The target is a ribose/galactose isomerase from Actinomycetota.

Target sequence: MTAGNFKVIFGADDTNECVAAVREYLRANYETTVVDPTSWPELSEMVARGVAAGEYRFGVLMCWTGTGTAMAANKVPGVRAAQAWEPWIATNARLWNDANVLTMSLKRTAPEVALDCLRAFLAVADPDPEELSQIEKVRGR

Starting minibinder: GGHRVDLDDPEDLKKYEEAYAKIEKQLRKDYEAFVAKRKKDGEKVESKAIKRFLNQKQFEYFLQIRADGQDDIYYIALRFVFSDLRKEVLAAQ

Predicted starting complex, target first:
Amino acid sequence: MTAGNFKVIFGADDTNECVAAVREYLRANYETTVVDPTSWPELSEMVARGVAAGEYRFGVLMCWTGTGTAMAANKVPGVRAAQAWEPWIATNARLWNDANVLTMSLKRTAPEVALDCLRAFLAVADPDPEELSQIEKVRGR
Amino acid sequence: GGHRVDLDDPEDLKKYEEAYAKIEKQLRKDYEAFVAKRKKDGEKVESKAIKRFLNQKQFEYFLQIRADGQDDIYYIALRFVFSDLRKEVLAAQ
């Protein structure tokens, strides 16, 4: 059994210590594609389409607030992008909402908090089955 | 450390198996206690209650792993222990 053997796609529209920490964690622990820097709407769409097509199990996006990348990624059918700024949100975005893209602020998130959110997000294998009928109402677009 | 976790690597596999066993042992104790308490209280151990229990424990275990400063392999093991137990106990419903 190969743990951590799903593919992840990562994009950020700026770079700093927080972005570097997240990128290097993903590269160290998963098969990771890093999207070349471009505008936040375009990189969000590239990440989102990779997830929606099934090429990547999860996407991770960072912009200054973490909100714009979530907005843009959520325009792609099949994507459920969730912004998290603490690990409880990341865990429950997976459990309750079957989130498949995590977004975070690169300006307002300390590197260790971003890693906690990422770990919490990726530590959930399956959503809560009781939520699937509600999730399907959003997914079916 | 930038070491990619690879369960085909015997050292990583050993660490994973140890993490999995520790987490699973504790989770089974917690699950048995949950079942015992519901039975004591005259309540059914139904899928809805089991799922709520597991969802709450998923985050509690994440926090404990973080607080203990455990190796990152523990988060991978956490993922699989909960997935495996969920399949096992809900299939019995």

Nothing was measured in a lab: every structure and every effect described here is a computer prediction.

The first mutant put serine in place of Lys51, in the binder's second helix, and the modelled interaction became far stronger. The starting design had no reliable docked position, but now Ser51 hydrogen-bonded to the target's Asp128 and rested against Glu130. Lysine might seem the natural partner for these acids, yet a short polar side chain probably let the helix sit closer. This became the running best.

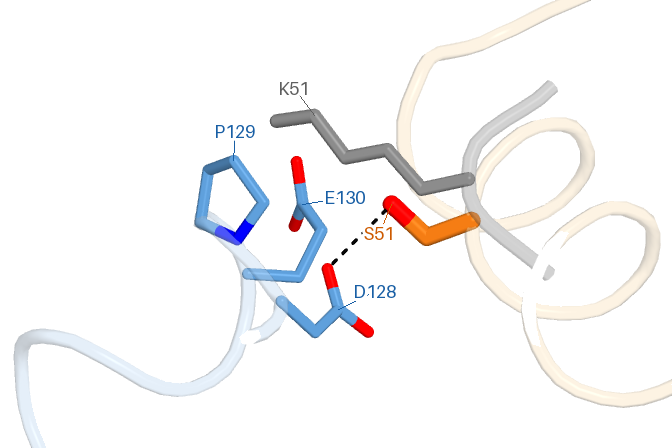
Serine in place of Lys51 near target Asp128, Pro129 and Glu130, with the old side chain gray, the new one orange and target residues blue. Each close-up shows one of several predicted models, with close polar atoms joined by dashes; the text follows the consensus of the predictions, so the two can differ.

Next came isoleucine in place of the binder's Lys48, together with valine in place of Ile76. The modelled interaction weakened. Ile48 lay against the target's Glu130, which lysine had only grazed, while the shorter Val76, in the third helix, lost touch with target Ala3. Either the greasy group beside an acid or the lost packing could have been responsible, and neither mutation was kept.

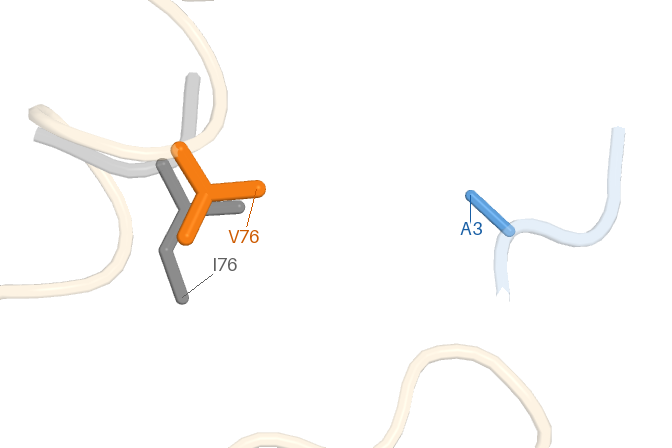
Valine in place of Ile76, with target Ala3.

Glutamine in place of Phe80, in the binder's third helix, left the modelled interaction about the same. Neither side chain made a lasting contact with the target, so the ring apparently had little to contribute in this pose. Phenylalanine stayed.

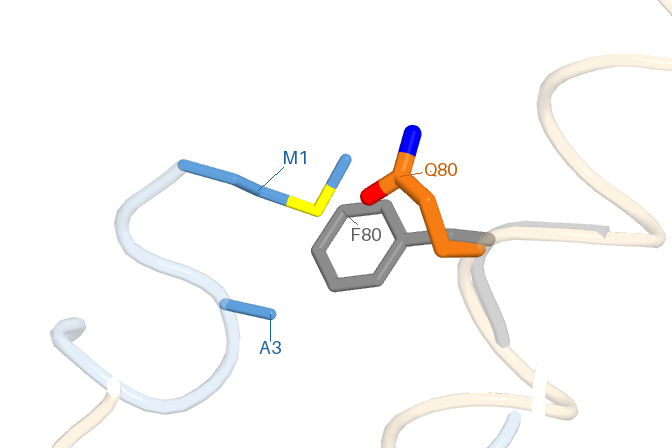
Glutamine in place of Phe80, with target Met1 and Ala3.

With alanine in place of the binder's neighboring Arg79, the modelled interaction grew stronger. Arginine had touched the target's Phe6 and hydrogen-bonded to Tyr30 and the backbone of Leu122. Alanine gave those up but kept the packing on Ala123, Val124 and Ala125, and the binder's Leu78 and Phe80 joined in on that stretch. Removing bulk seems to have let the helix settle onto this small hydrophobic patch. The mutant became the running best.

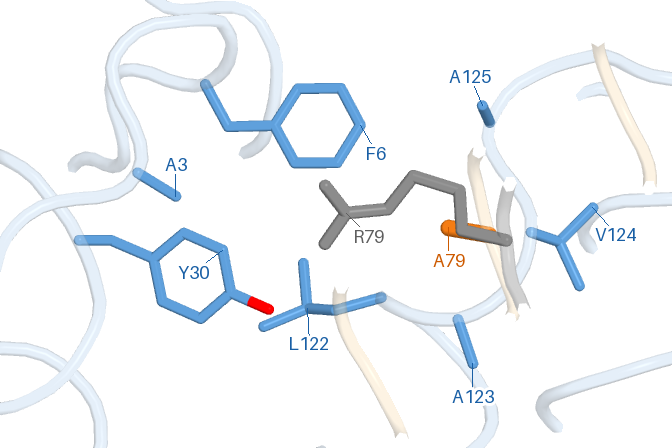
Alanine in place of Arg79, with target Phe6, Tyr30 and Leu122 through Ala125.

The next mutant combined methionine in place of Arg66, in the binder's second helix, with serine in place of Arg86, in the third. Its modelled interaction was far weaker, with no dependable pose left. Arg66 had formed a salt bridge with the target's Asp116, which uncharged methionine cannot do, whereas Arg86 had only brushed Leu95 and Asp128. The bridge was the likelier loss, though the pair could not be separated. Both were dropped.

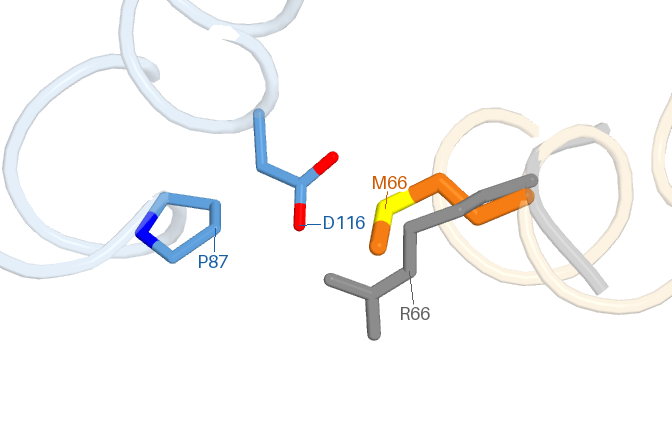
Methionine in place of Arg66, with target Pro87 and Asp116.

Leucine in place of Val5, in the binder's opening loop, came with leucine in place of Ile23, in its first helix. Together they strengthened the modelled interaction. Valine had skimmed the target's Gly4 and Asn5, but Leu5 lay against Asn29 and made a backbone-to-backbone hydrogen bond with Ala28. Position 23 had no steady contact either way. A better-seated loop is a plausible explanation, although neither mutation was tested alone. Both entered the running best.

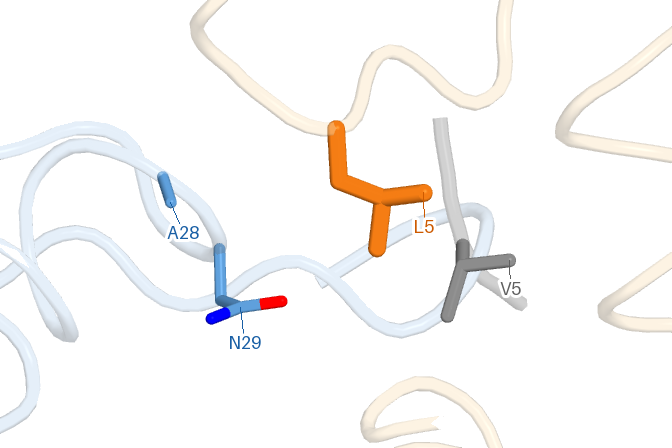
Leucine in place of Val5, with target Ala28 and Asn29 and the old binder laid onto the new pose.

Threonine in place of Asp72, in the binder's third helix, made no real difference to the modelled interaction. Aspartate had leaned on the target's Tyr25 and formed a salt bridge with Arg119. Threonine instead hydrogen-bonded to Tyr25 and Asn29 and packed on Asn29 and Tyr30. One set of polar contacts apparently paid for the other, and the running best kept its aspartate.

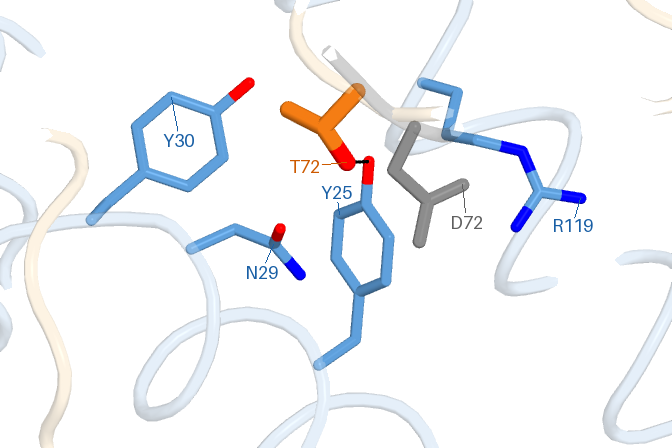
Threonine in place of Asp72, with target Tyr25, Asn29, Tyr30 and Arg119.

The modelled interaction got weaker with glutamate in place of the binder's Phe80. By now the ring was nestled against the target's Gly4, Phe6 and Ala125, whereas glutamate reached only Ala3. A charged group is a poor substitute on such a nonpolar surface. The earlier tolerance of glutamine may reflect both its lack of charge and a pose in which the ring was not yet engaged. Phe80 was retained.

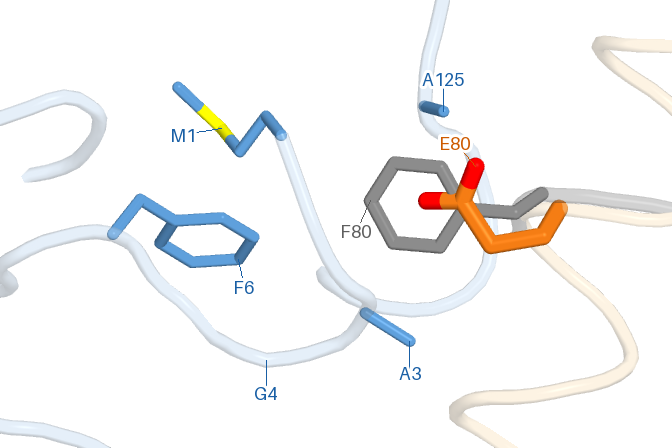
Glutamate in place of Phe80, with target Ala3, Gly4, Phe6 and Ala125.

Glutamate in place of Phe80 was then paired with arginine in place of the binder's Lys48, and the modelled interaction again fell below that of the running best. Arg48, like lysine, hardly reached the target's Glu130. Glu80 lost the ring's contacts as before, and the binder's Ala79 slipped off target Val124 and Ala125. Since glutamate had been costly by itself, it probably explained this result too. The pair was discarded.

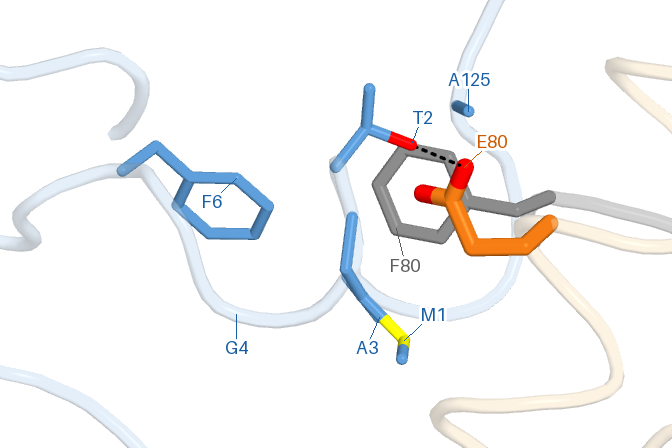
Glutamate in place of Phe80, with target Met1 through Gly4, Phe6 and Ala125.

Asparagine in place of the binder's Arg66, this time as a lone mutation, weakened the modelled interaction sharply. It still hydrogen-bonded to the target's Asp116, but the salt bridge was gone, and along the same helix Asn55 and Gln58 lost packing on target Asp128, Leu95 and Val124. A short, neutral side chain seemed unable to stand in for a long, positive one, so it was not adopted.

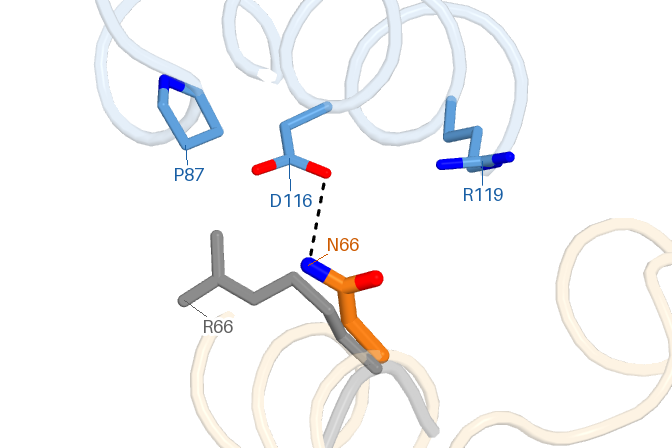
Asparagine in place of Arg66, with target Pro87, Asp116 and Arg119.

Another mutant carried arginine in place of Lys48 and lysine in place of Arg66, both in the binder's second helix. The modelled interaction came out stronger. Lys66 preserved the salt bridge to the target's Asp116, consistent with a need for positive charge there, and Arg48 remained at the fringe of Glu130. The contacts do not explain the gain, and neither mutation can take sole credit. Both were carried into the running best.

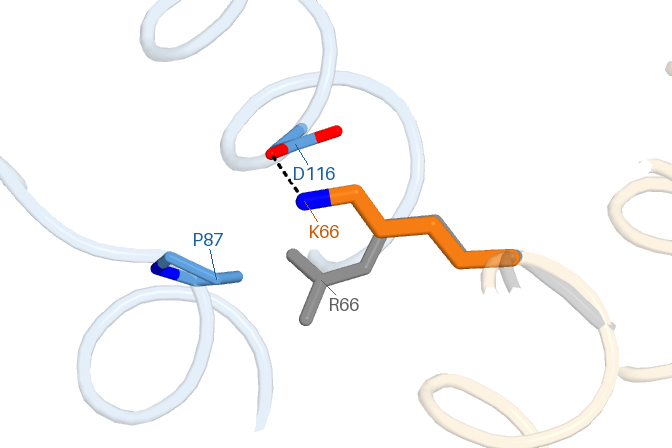
Lysine in place of Arg66, with target Pro87 and Asp116.

Glutamine in place of Tyr75, in the binder's third helix, left the modelled interaction much weaker. Tyrosine had packed against the target's Arg119, and an aromatic ring suits arginine's flat, charged tip. Glutamine merely grazed Ala123, and farther away the binder's Leu5, Leu7 and Tyr16 lost contacts as well. The ring may have helped hold the whole pose, and it stayed.

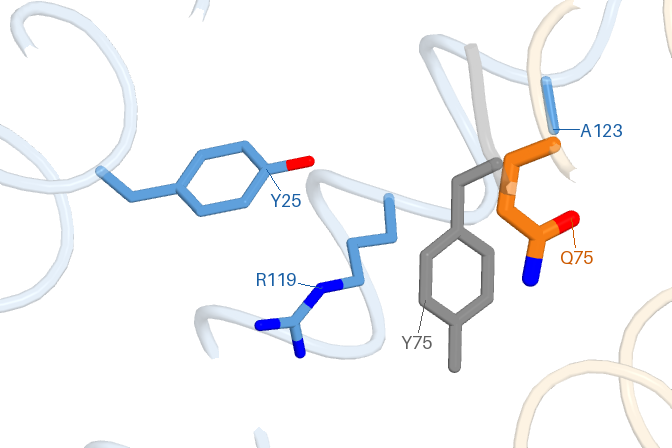
Glutamine in place of Tyr75, with target Tyr25, Arg119 and Ala123.

Valine in place of Leu7, in the binder's opening loop, gave a weaker modelled interaction. Leucine had reached the target's Gly4, but valine, a carbon shorter, found no steady partner. The binder's Asp84 also lost its hold on target Thr2. Leucine's reach probably helped secure the target's N-terminal tail, and it remained in the running best.

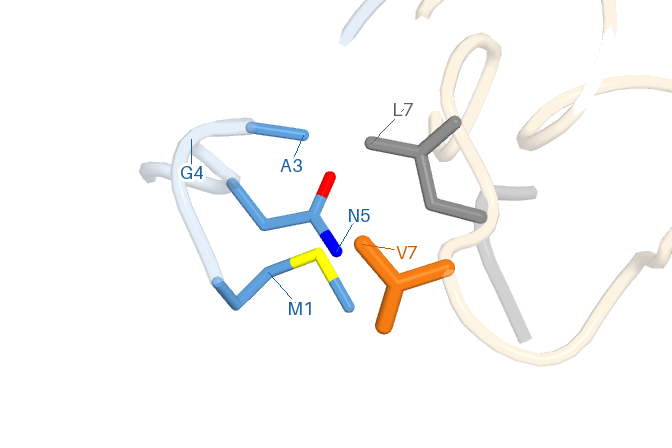
Valine in place of Leu7, with target Met1, Ala3, Gly4 and Asn5.

When the binder carried lysine in place of Ala79, the modelled interaction weakened. Lysine still packed on the target's Ala123, Val124 and Ala125, but the backbone hydrogen bond that alanine had been making with Ala123 disappeared. As with the original arginine, a long, positive side chain appeared to keep the helix from sitting close. Alanine was kept.

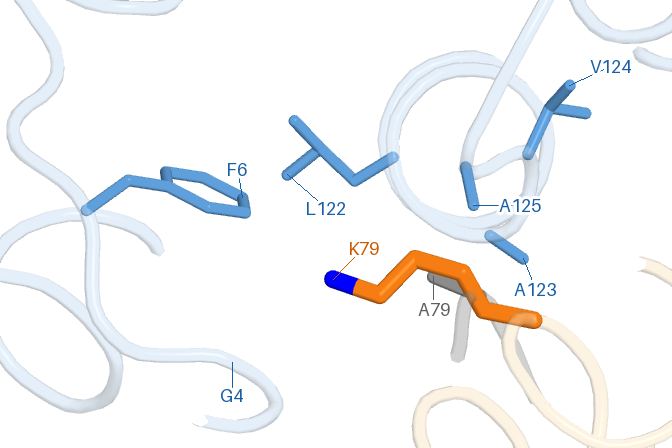
Lysine in place of Ala79, with target Gly4, Phe6 and Leu122 through Ala125.

Asparagine in place of the binder's Leu5 also made the modelled interaction weaker. The loop traded its backbone bond with the target's Ala28 for one with Asn29, and the new residue touched Gly4 and Tyr30 and hydrogen-bonded to Gly4's backbone. Meanwhile the binder's Leu7 and Tyr16 lost contacts with the target's tail. The local gains seem to have come at the neighbors' expense, and Leu5 stayed.

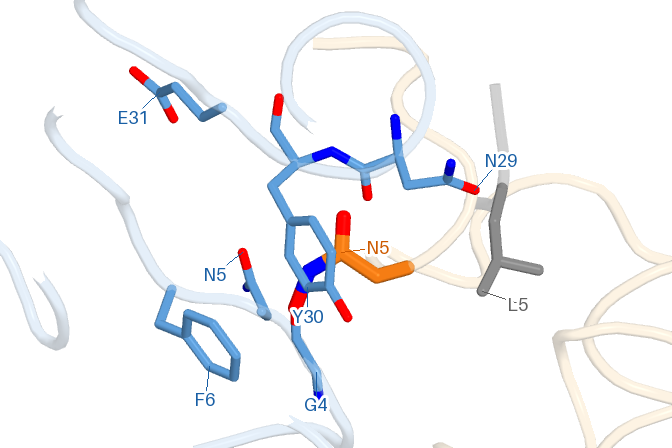
Asparagine in place of Leu5, with target Gly4, Asn29 and Tyr30 and the old binder laid onto the new pose.

A mutant with asparagine in place of Ser83, in the binder's third helix, had a weaker modelled interaction. Serine had hydrogen-bonded to the target's Asp126. Asparagine kept that link, added one to Asp126's backbone and packed on Ala125 and Asp126, but the binder's Leu5, Leu7 and Tyr16 lost contacts. The larger side chain may have nudged the binder out of position, and it was not kept.

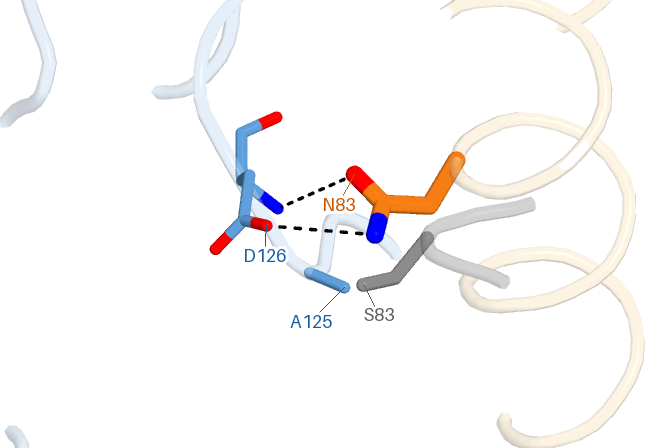
Asparagine in place of Ser83, with target Ala125 and Asp126.

The best design overall was the one reached by adding Arg48 and Lys66 to Leu5, Leu23, Ser51 and Ala79. Its modelled interaction was far stronger than that of the start, and its interface was predicted with confidence.

Final sequence: GGHRLDLDDPEDLKKYEEAYAKLEKQLRKDYEAFVAKRKKDGEKVESRAISRFLNQKQFEYFLQIKADGQDDIYYIALAFVFSDLRKEVLAAQ

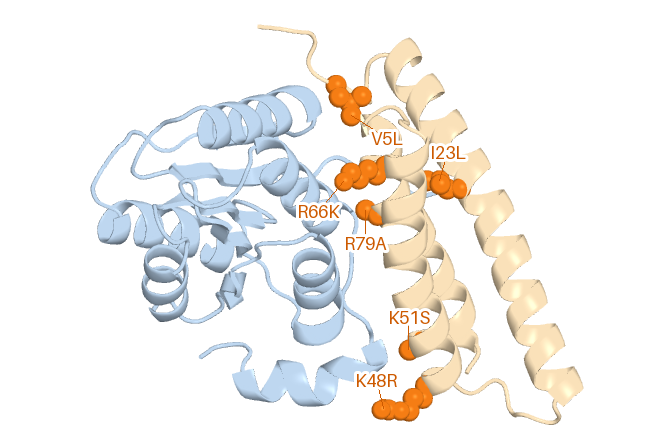
The final complex, with the target pale blue, the binder pale orange and side chains that differ from the start as orange spheres.

For this target, the predictions favor a long, positive side chain at binder position 66 facing Asp116, and an aromatic ring at 75 against Arg119. They favor small residues where the helices come close: serine at 51 by the target's Asp128, alanine at 79 on Ala123 through Ala125, and serine at 83 by Asp126. Hydrophobic bulk suits position 80, over the target's Phe6 and Ala125, and leucine suits loop positions 5 and 7, while 72 accepts aspartate or threonine. The binder's Phe59 and Phe62 around target Pro87, and Tyr16 on the tail, also sit in the modelled interface but were never varied. The predictions argue against a neutral residue at 66, long positive side chains at 51 or 79, an acid at 80, losing the ring at 75, shortening Leu7, and adding local hydrogen bonds that cost contacts elsewhere.